Mutations in a nanobody designed against a Streptomyces PknH-like protein

The target was a PknH-like extracellular domain-containing protein from Streptomyces, possibly represented here by a single domain. The site spanned a set of strands, their neighboring loops and a helix.

Target sequence: MRWRPISDPVTQPLDQDFGLNECVSVPGALVWQQQGFISARQTPAVQDTLSFPDEASARAAYRGVVDAMKGCAVKSRALQKQYGLLQDAEVRRTADISDTANGSAWMRSWNGVQGFSAPGDQTNHVYAVRHGRVLALLHFDEWAAKAAPSYDLRGDAAVLRTLGAQLAG

Starting nanobody (VHH) sequence: QVQLVESGGGLVQPGRSLRLSCAASGYTVSNAFMAWYRQAPGKQRELVASIIFNGSKYYADSVKGRFTISRDNGKNTVYLQMNSLKPEDTAVYYCNVPNSFYWGQGTQVTVSS

Structure prediction before any mutation:
Amino acid sequence: MRWRPISDPVTQPLDQDFGLNECVSVPGALVWQQQGFISARQTPAVQDTLSFPDEASARAAYRGVVDAMKGCAVKSRALQKQYGLLQDAEVRRTADISDTANGSAWMRSWNGVQGFSAPGDQTNHVYAVRHGRVLALLHFDEWAAKAAPSYDLRGDAAVLRTLGAQLAG
Amino acid sequence: QVQLVESGGGLVQPGRSLRLSCAASGYTVSNAFMAWYRQAPGKQRELVASIIFNGSKYYADSVKGRFTISRDNGKNTVYLQMNSLKPEDTAVYYCNVPNSFYWGQGTQVTVSS
């Protein structure tokens, strides 16, 4: 998967929890950096990079993300119920790595409803990679058009390794 | 609870302008990555414009120079100013917060003589 930057990285102090989505809130980061990208399929992706006081804090934050994502389908379906929507949200862990960095990838999916989400089948892709005292979260949405191929999940482990190499380097 | 509401669409003649608004509630847009997409009947949804928290902007080639994305943090609202509209701009326009359910319901823009 090739993503092209559409912004420079921008960094600022963080004095509150970082909210990734309805399932994941990350406490304890001191610095937040964000950069936007665009895929060859014209879909935006966002990388949020969080710096912690130490490696132990970053490890705990990474574990917190993994744990929160385990309950995410239930939380997302509860949110769908709250809005009166079909409760069809699913979450699947699609890859992990643990060699030089900790990393996990997920795909979330649901069918959208006009007025609350884009109509039709949608997926949301999340990558979390920790190296040292830094946690990177790369995320983007996709949706299927009738004539377009699905996003290829087979590359998820390679994305994790690429992010890990970027953080090490 | 988060809600995004698009408004400002309508029927206009070629060459005219429209300004779309995306009002957010239950979500703070000031440091968010926000995007406008459009979808014409039978077409794939395509990115039109996006803005990240430092104000850096991206535009699809088909709208560059004619459309402008902006954000008013005080009103918790993102705008899309659409100038020199063409029939090819006819679509439902959606605003979006990536990585979530949070899309607007869409607002129809029709450019026709």

All structures and binding outcomes here came from computation, not experiment. Numbering ran sequentially along each chain rather than following an antibody scheme. Each candidate carried nanobody mutations and was compared with the parent, the best design at that point.

1. The p.Tyr58Ser and p.Phe101Tyr candidate was predicted to bind less strongly than the starting design and was dropped. In CDR2, Tyr58 had rested against target Ile6 and Ile38 and hydrogen-bonded to Gln42; the short serine reached only Ile6. In CDR3, Tyr101 kept target Leu79 and Trp110 but lost Glu22, Ser76 and Gln80. Either loss could have been responsible.

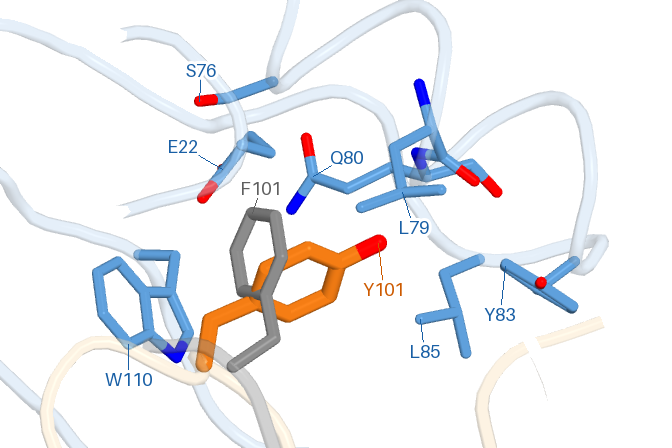
The p.Phe101Tyr mutation near target Leu79, Gln80 and Trp110, with the old side chain gray, the new one orange and target residues blue. The close-ups each come from a single predicted structure, whose polar contacts are dashed; only those that persist from model to model count as bonds in the text.

2. Binding was evaluated for p.Phe33Ile, which was predicted to help, and this candidate became the parent. The CDR1 phenylalanine had touched target Ile6, Pro44 and Val46, whereas isoleucine kept only Val46. In CDR3, however, Pro98 now met target Pro44, and Asn99 gained a hydrogen bond to the target's Phe140 backbone. The smaller hydrophobic residue may have let that loop settle closer.

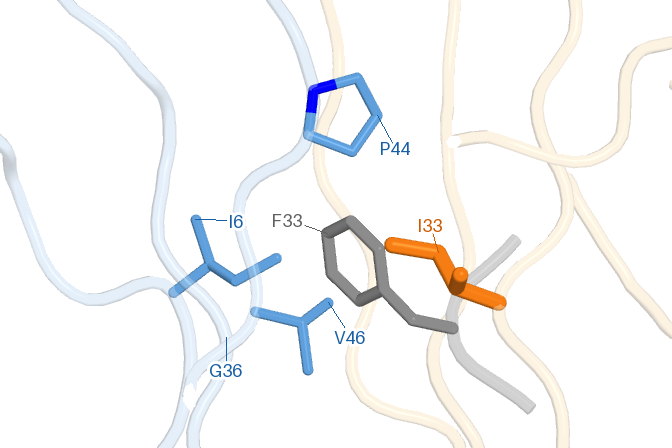
The p.Phe33Ile mutation with target Ile6, Pro44 and Val46.

3. Together, p.Pro98Met and p.Phe101Lys sharply reduced predicted affinity and were discarded. In the parent, Pro98 lay against target Pro44, and Phe101 sat among target Leu79, Gln80, Leu85 and Trp110. The candidate could not be placed reliably, so its contacts were unknown. Putting a charge in that largely hydrophobic patch and replacing the rigid proline were both plausible costs.

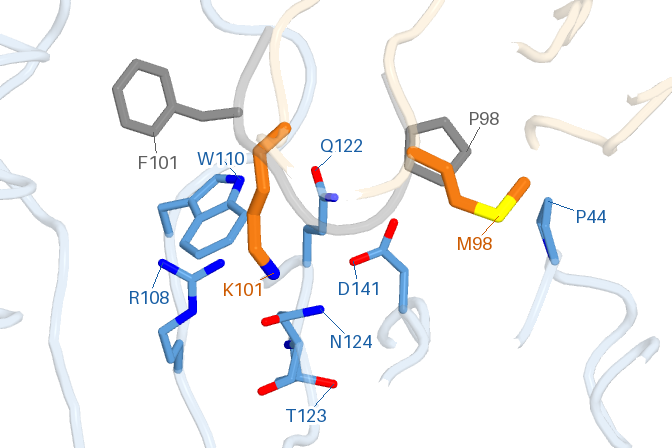
The p.Pro98Met and p.Phe101Lys variant laid onto the parent's pose, with target Pro44, Arg108, Trp110 and Asp141.

4. The p.Phe101Val variant was expected to bind more weakly, and the parent stayed. Valine retained target Gln80 and Trp110 but lost Leu79 and Leu85. New contacts elsewhere, including nanobody Tyr102 against target Leu79, did not compensate. Although hydrophobic, valine appeared too short to bridge the target's helix and Trp110.

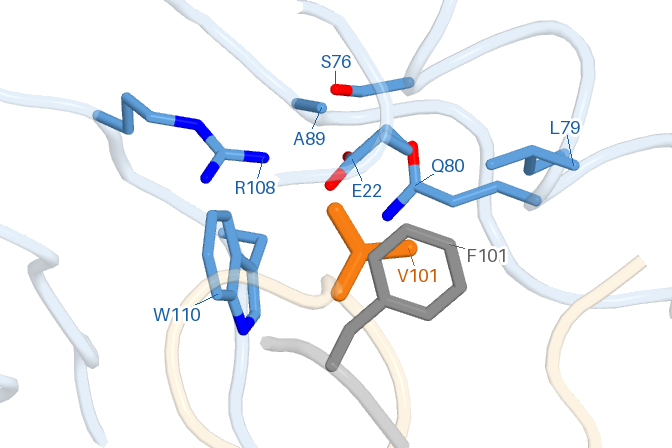
The p.Phe101Val mutation with target Leu79, Gln80 and Trp110.

5. The pair p.Ser56Ala and p.Ser100Thr helped modelled binding, and both mutations were carried forward. Position 56 in CDR2 only grazed target Ile6 and Ser7 before and after. In CDR3, Ser100 had brushed target Trp110 and Asp141, while threonine brushed Glu22, Arg108, Trp110 and Gln122. Framework Arg45 gained a hydrogen bond to the target's Pro119 backbone, and framework Tyr94 met target Ala118. The faint contacts at the mutated positions did not explain the gain.

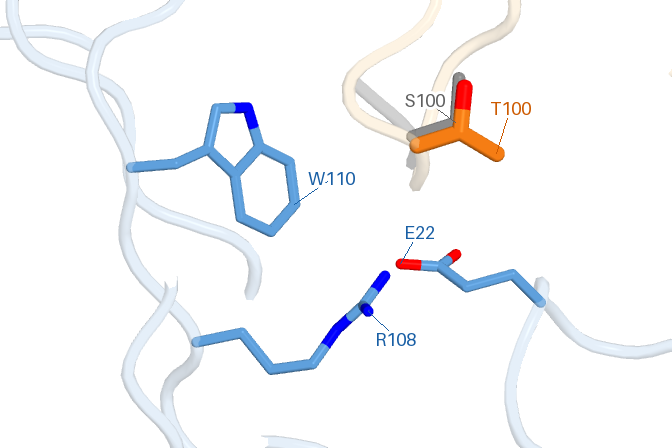
The p.Ser100Thr mutation with target Glu22, Arg108 and Trp110.

6. The p.Phe53Ala substitution enhanced predicted affinity and gave the next parent. The CDR2 ring had lain against target Gln12, Trp32 and Gln34. Alanine kept the Trp32 contact and the backbone hydrogen bond to Gln34, while nanobody Asn54 gained hydrogen bonds with that same glutamine, and nanobody Ser50 met target Pro44. Removing bulk seemingly let CDR2 fit the target strand better.

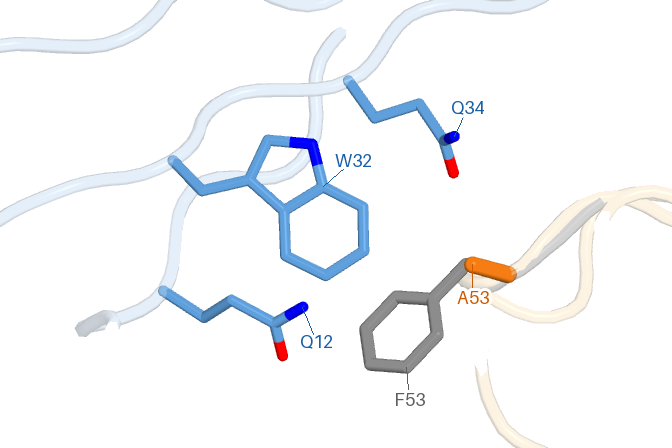
The p.Phe53Ala mutation with target Gln12, Trp32 and Gln34.

7. The p.Ala56Thr and p.Pro98Asn candidate was predicted to bind about as strongly as the parent, which was retained. Threonine kept alanine's contact with target Ile6 and added a hydrogen bond to Ser7. Asn98 kept target Pro44 and also reached Asp141. Nanobody Ala53, however, lost its backbone hydrogen bond to target Gln34, so gains and losses may have cancelled.

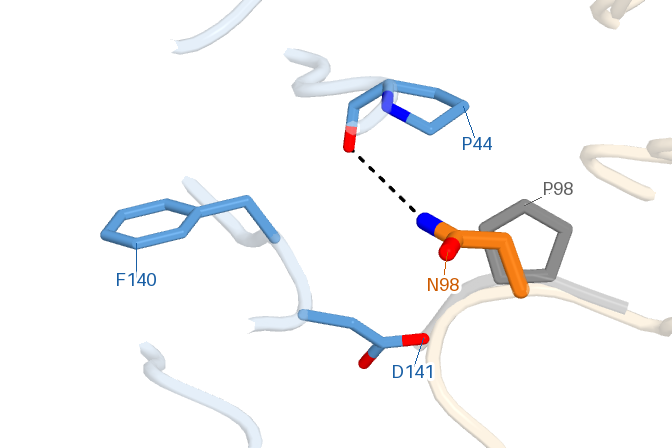
The p.Pro98Asn mutation with target Pro44, Phe140 and Asp141.

8. Binding was evaluated for p.Phe101Tyr with p.Tyr102Lys, which hurt it badly in the prediction; neither was kept. Tyr101 held target Leu79 and Trp110 and reached Leu85, but gave up Glu22, Ser76 and Phe116. Tyr102 had skimmed target Glu22, Leu79, Tyr83 and Phe116, whereas lysine skimmed only Tyr83. Added polarity may have suited this patch poorly, though the two effects could not be separated.

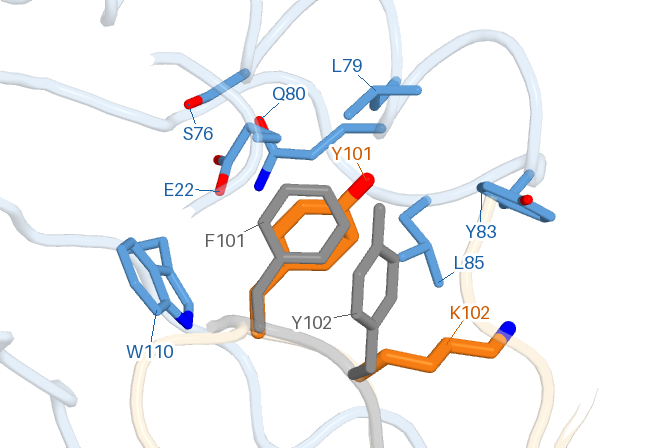
The p.Phe101Tyr and p.Tyr102Lys mutations with target Glu22, Leu79, Tyr83 and Trp110.

9. The p.Thr100Leu substitution reduced predicted affinity and was set aside. Threonine had lightly touched target Asn21, Glu22, Arg108, Trp110 and Gln122; leucine pressed against Asn21 alone. Nanobody Ser50, Ala56 and Phe101 lost contact with target Pro44, Ile6 and Ser76, respectively. A larger hydrophobic side chain in these mostly polar surroundings may have shifted the nanobody.

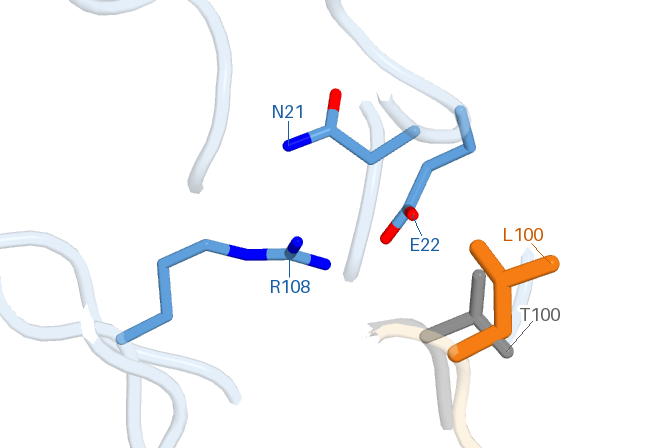
The p.Thr100Leu mutation with target Asn21, Glu22 and Arg108.

10. The p.Asn54Ile and p.Asn99Pro candidate was expected to bind less strongly and was dropped. Ile54 kept target Val10 and its backbone hydrogen bond to Gln34 but lost asparagine's side-chain bond. Asn99 had hydrogen-bonded through its side chain to target Leu20, Asn124 and His139, and through its backbone to Arg108 and Asp141. Proline, which lacks a backbone NH, lost this network and touched only target Asn21. That seemed the likelier cause, although neither mutation was tried alone.

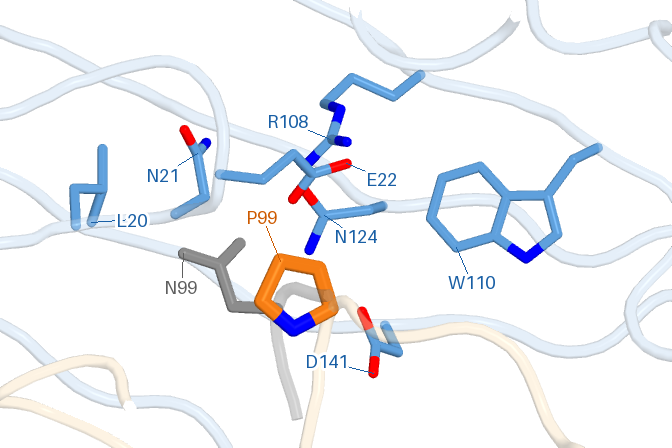
The p.Asn99Pro mutation with target Leu20, Asn21, Arg108, Asn124 and Asp141.

11. Binding was evaluated for p.Ser50Thr, which neither helped nor hurt in the model, so the parent stood. Both residues met target Pro44 from the base of CDR2. The extra methyl group found no new partner, and nanobody Ile52, Asn54 and Ala56 lost some contact with target Gln34 and Ile6, at no evident cost.

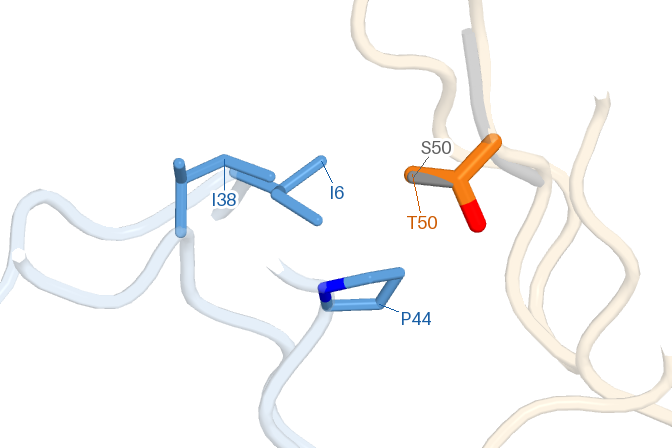
The p.Ser50Thr mutation with target Ile6, Ile38 and Pro44.

12. The p.Pro98Phe substitution lowered predicted affinity and was not adopted. Proline had touched only target Pro44; the aromatic ring also reached Val46, His139, Phe140 and Asp141, while nanobody Ser50 lost Pro44. Broader contact did not mean a better fit. The ring may have crowded the interface or altered the loop's shape.

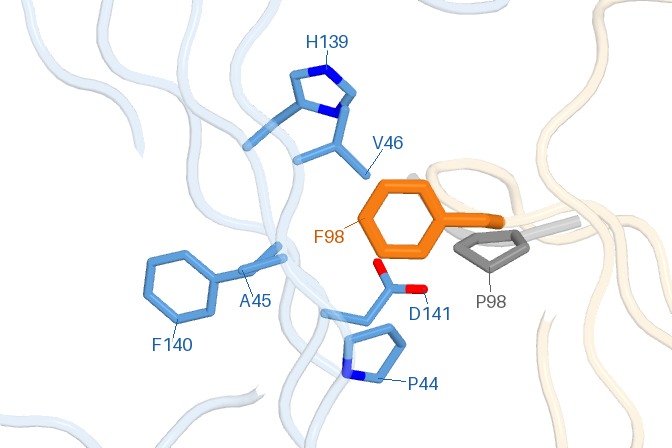
The p.Pro98Phe mutation with target Pro44, Val46, His139, Phe140 and Asp141.

13. The p.Asn54His and p.Phe101Leu candidate was predicted to bind more strongly and became the parent. His54 traded asparagine's hydrogen bonds with target Gln34 for one to the Val10 backbone, and lay against Val10, Gln12, Trp32 and Gln34. Leu101 kept target Glu22, Ser76, Leu79 and Trp110, exchanging Phe116 for Tyr83. Histidine offered both a flat face and hydrogen bonding, and leucine offered more hydrophobic reach than valine; either could have contributed.

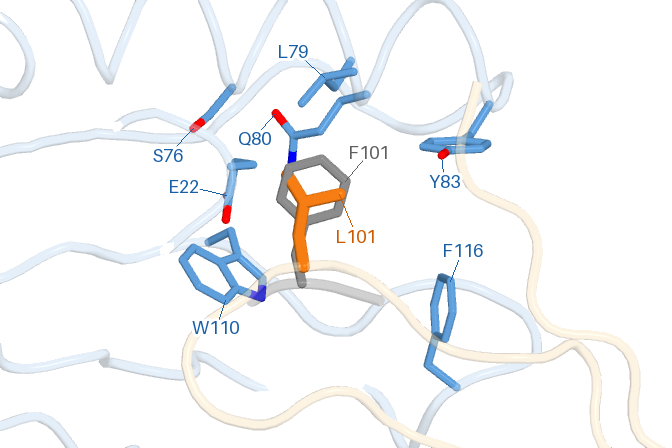
The p.Phe101Leu mutation with target Glu22, Ser76, Leu79, Tyr83 and Trp110.

14. Combining p.Ile52Leu with p.Asn99Met neither helped nor hurt computed binding, and the parent remained. In CDR2, Leu52 kept target Gly36 and exchanged Gln34 for Ile6, while nanobody His54 lost several contacts. Met99 gave up asparagine's side-chain hydrogen bonds but lay along target Pro44, Ala45, Val46, His139 and Phe140. Unlike proline, it preserved the backbone bonds to target Arg108 and Asp141, suggesting that these mattered more.

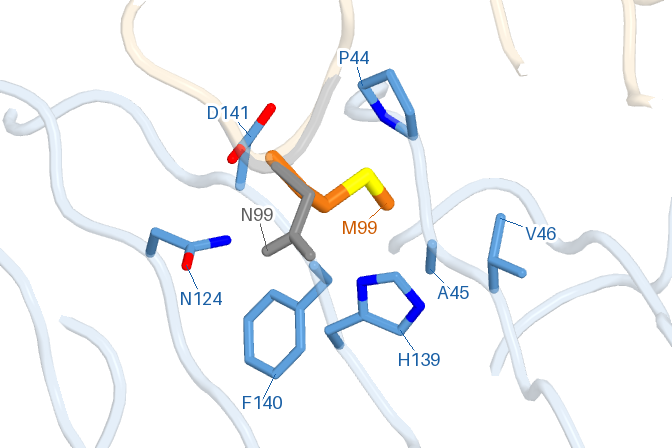
The p.Asn99Met mutation with target Pro44, Val46, His139, Phe140 and Asp141.

15. The p.Asn31Gln substitution was neutral for predicted affinity and was not kept. Both CDR1 amides leaned on target Trp32, so the extra length added no partner. Nanobody His54 lost target Gln12, Trp32 and its hydrogen bond to Val10, suggesting that those particular contacts were dispensable.

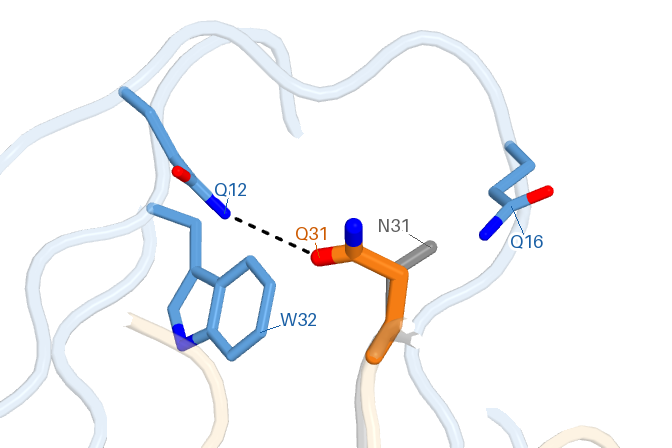
The p.Asn31Gln mutation with target Gln12, Gln16 and Trp32.

16. The p.Pro98Trp variant was expected to bind far less strongly and was discarded. Tryptophan added target Val46 to proline's Pro44 contact, but the framework contacts rearranged. Nanobody Gln1, Arg45 and Leu47 lost target Tyr83, Trp143 and Thr43, respectively, and new contacts with target Ser117 and Gln122 did not compensate. As with phenylalanine, excess bulk was the likely problem.

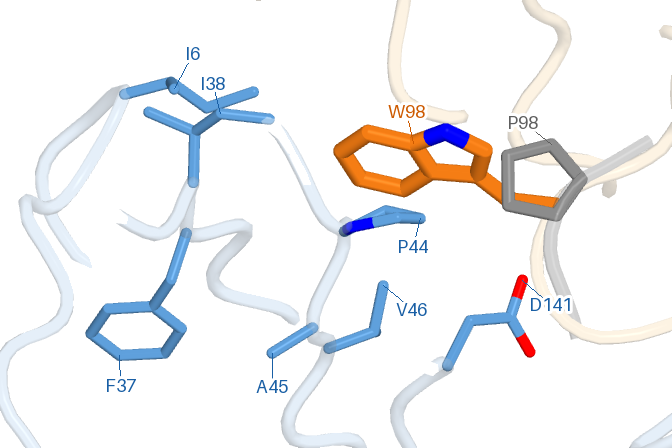
The p.Pro98Trp mutation with target Pro44, Val46 and Asp141.

17. Binding was evaluated for p.Ser50Thr on the newer parent, with no predicted benefit or harm, and serine stayed. Threonine firmed up a marginal contact with target Pro44. Meanwhile, nanobody Ile52 lost target Gln34, and nanobody His54 lost its hydrogen bond to Val10, perhaps offsetting the closer fit.

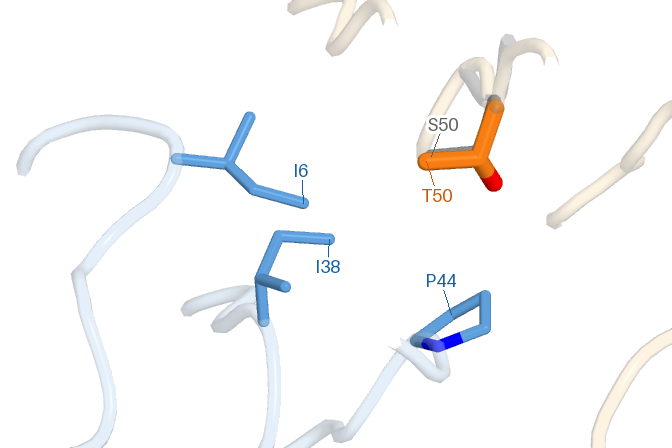
The p.Ser50Thr mutation with target Ile6, Ile38 and Pro44.

18. The p.Ala53Thr and p.Asn99Ser pair was neutral with respect to predicted affinity, leaving the parent in place. Thr53 kept alanine's contacts and added a side-chain hydrogen bond to target Gln34. Ser99 lost the bond to the target's Leu20 backbone but retained those to Arg108, Asp141, Asn124 and His139, and nanobody His54 lost its bond to target Val10. Small hydroxyl-bearing residues appeared able to preserve the main interactions at both mutated positions.

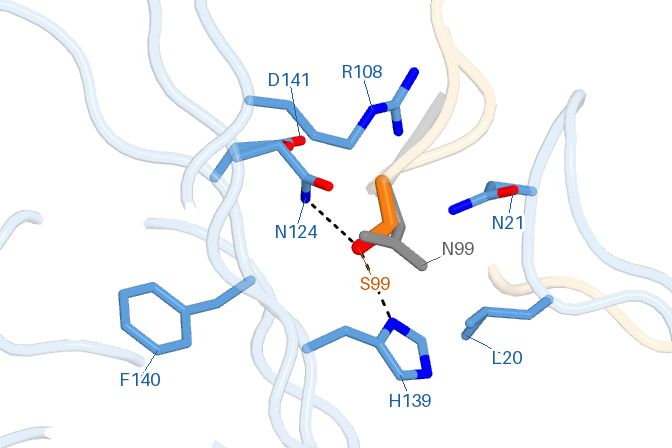
The p.Asn99Ser mutation with target Leu20, Arg108, Asn124, His139 and Asp141.

The best design overall was candidate 13, which carried p.Phe33Ile, p.Phe53Ala, p.Asn54His, p.Ser56Ala, p.Ser100Thr and p.Phe101Leu. It was predicted to bind far better than the starting design, with a confidently modelled interface.

Final sequence: QVQLVESGGGLVQPGRSLRLSCAASGYTVSNAIMAWYRQAPGKQRELVASIIAHGAKYYADSVKGRFTISRDNGKNTVYLQMNSLKPEDTAVYYCNVPNTLYWGQGTQVTVSS

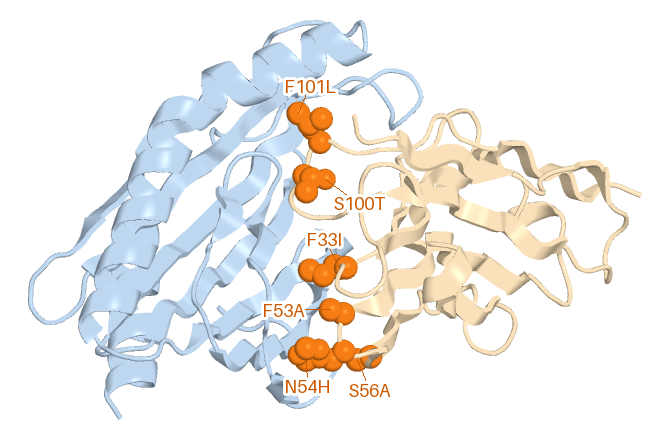
The whole final complex, with the target pale blue, the nanobody pale orange and side chains that differ from the start as orange spheres.

In CDR3, the predictions favored a residue at 99 able to keep backbone hydrogen bonds to target Arg108 and Asp141; asparagine did so, as did serine and methionine in paired mutations. They favored leucine or phenylalanine at 101 against target Leu79 and Trp110, compact proline at 98 beside target Pro44, and a small polar residue such as threonine at 100.

In CDR1 and CDR2, they favored isoleucine over phenylalanine at 33 against target Val46, and a small residue at 53 with its backbone bonded to target Gln34. The best design also placed His54 by target Val10 and Trp32, and Tyr58 across target Ile6, Ile38 and Gln42. Framework Tyr37, Arg45 and Trp103 met target Trp143, although these positions were never varied.

The predictions disfavored large aromatics at 98, leucine at 100 and valine at 101. Proline at 99, serine at 58, methionine at 98, tyrosine or lysine at 101 and lysine at 102 appeared only in pairs with weaker predicted binding, so the case against each was less certain. Overall, the models favored side chains sized to let both CDR2 and CDR3 sit close to the target, rather than those that simply touched more of it.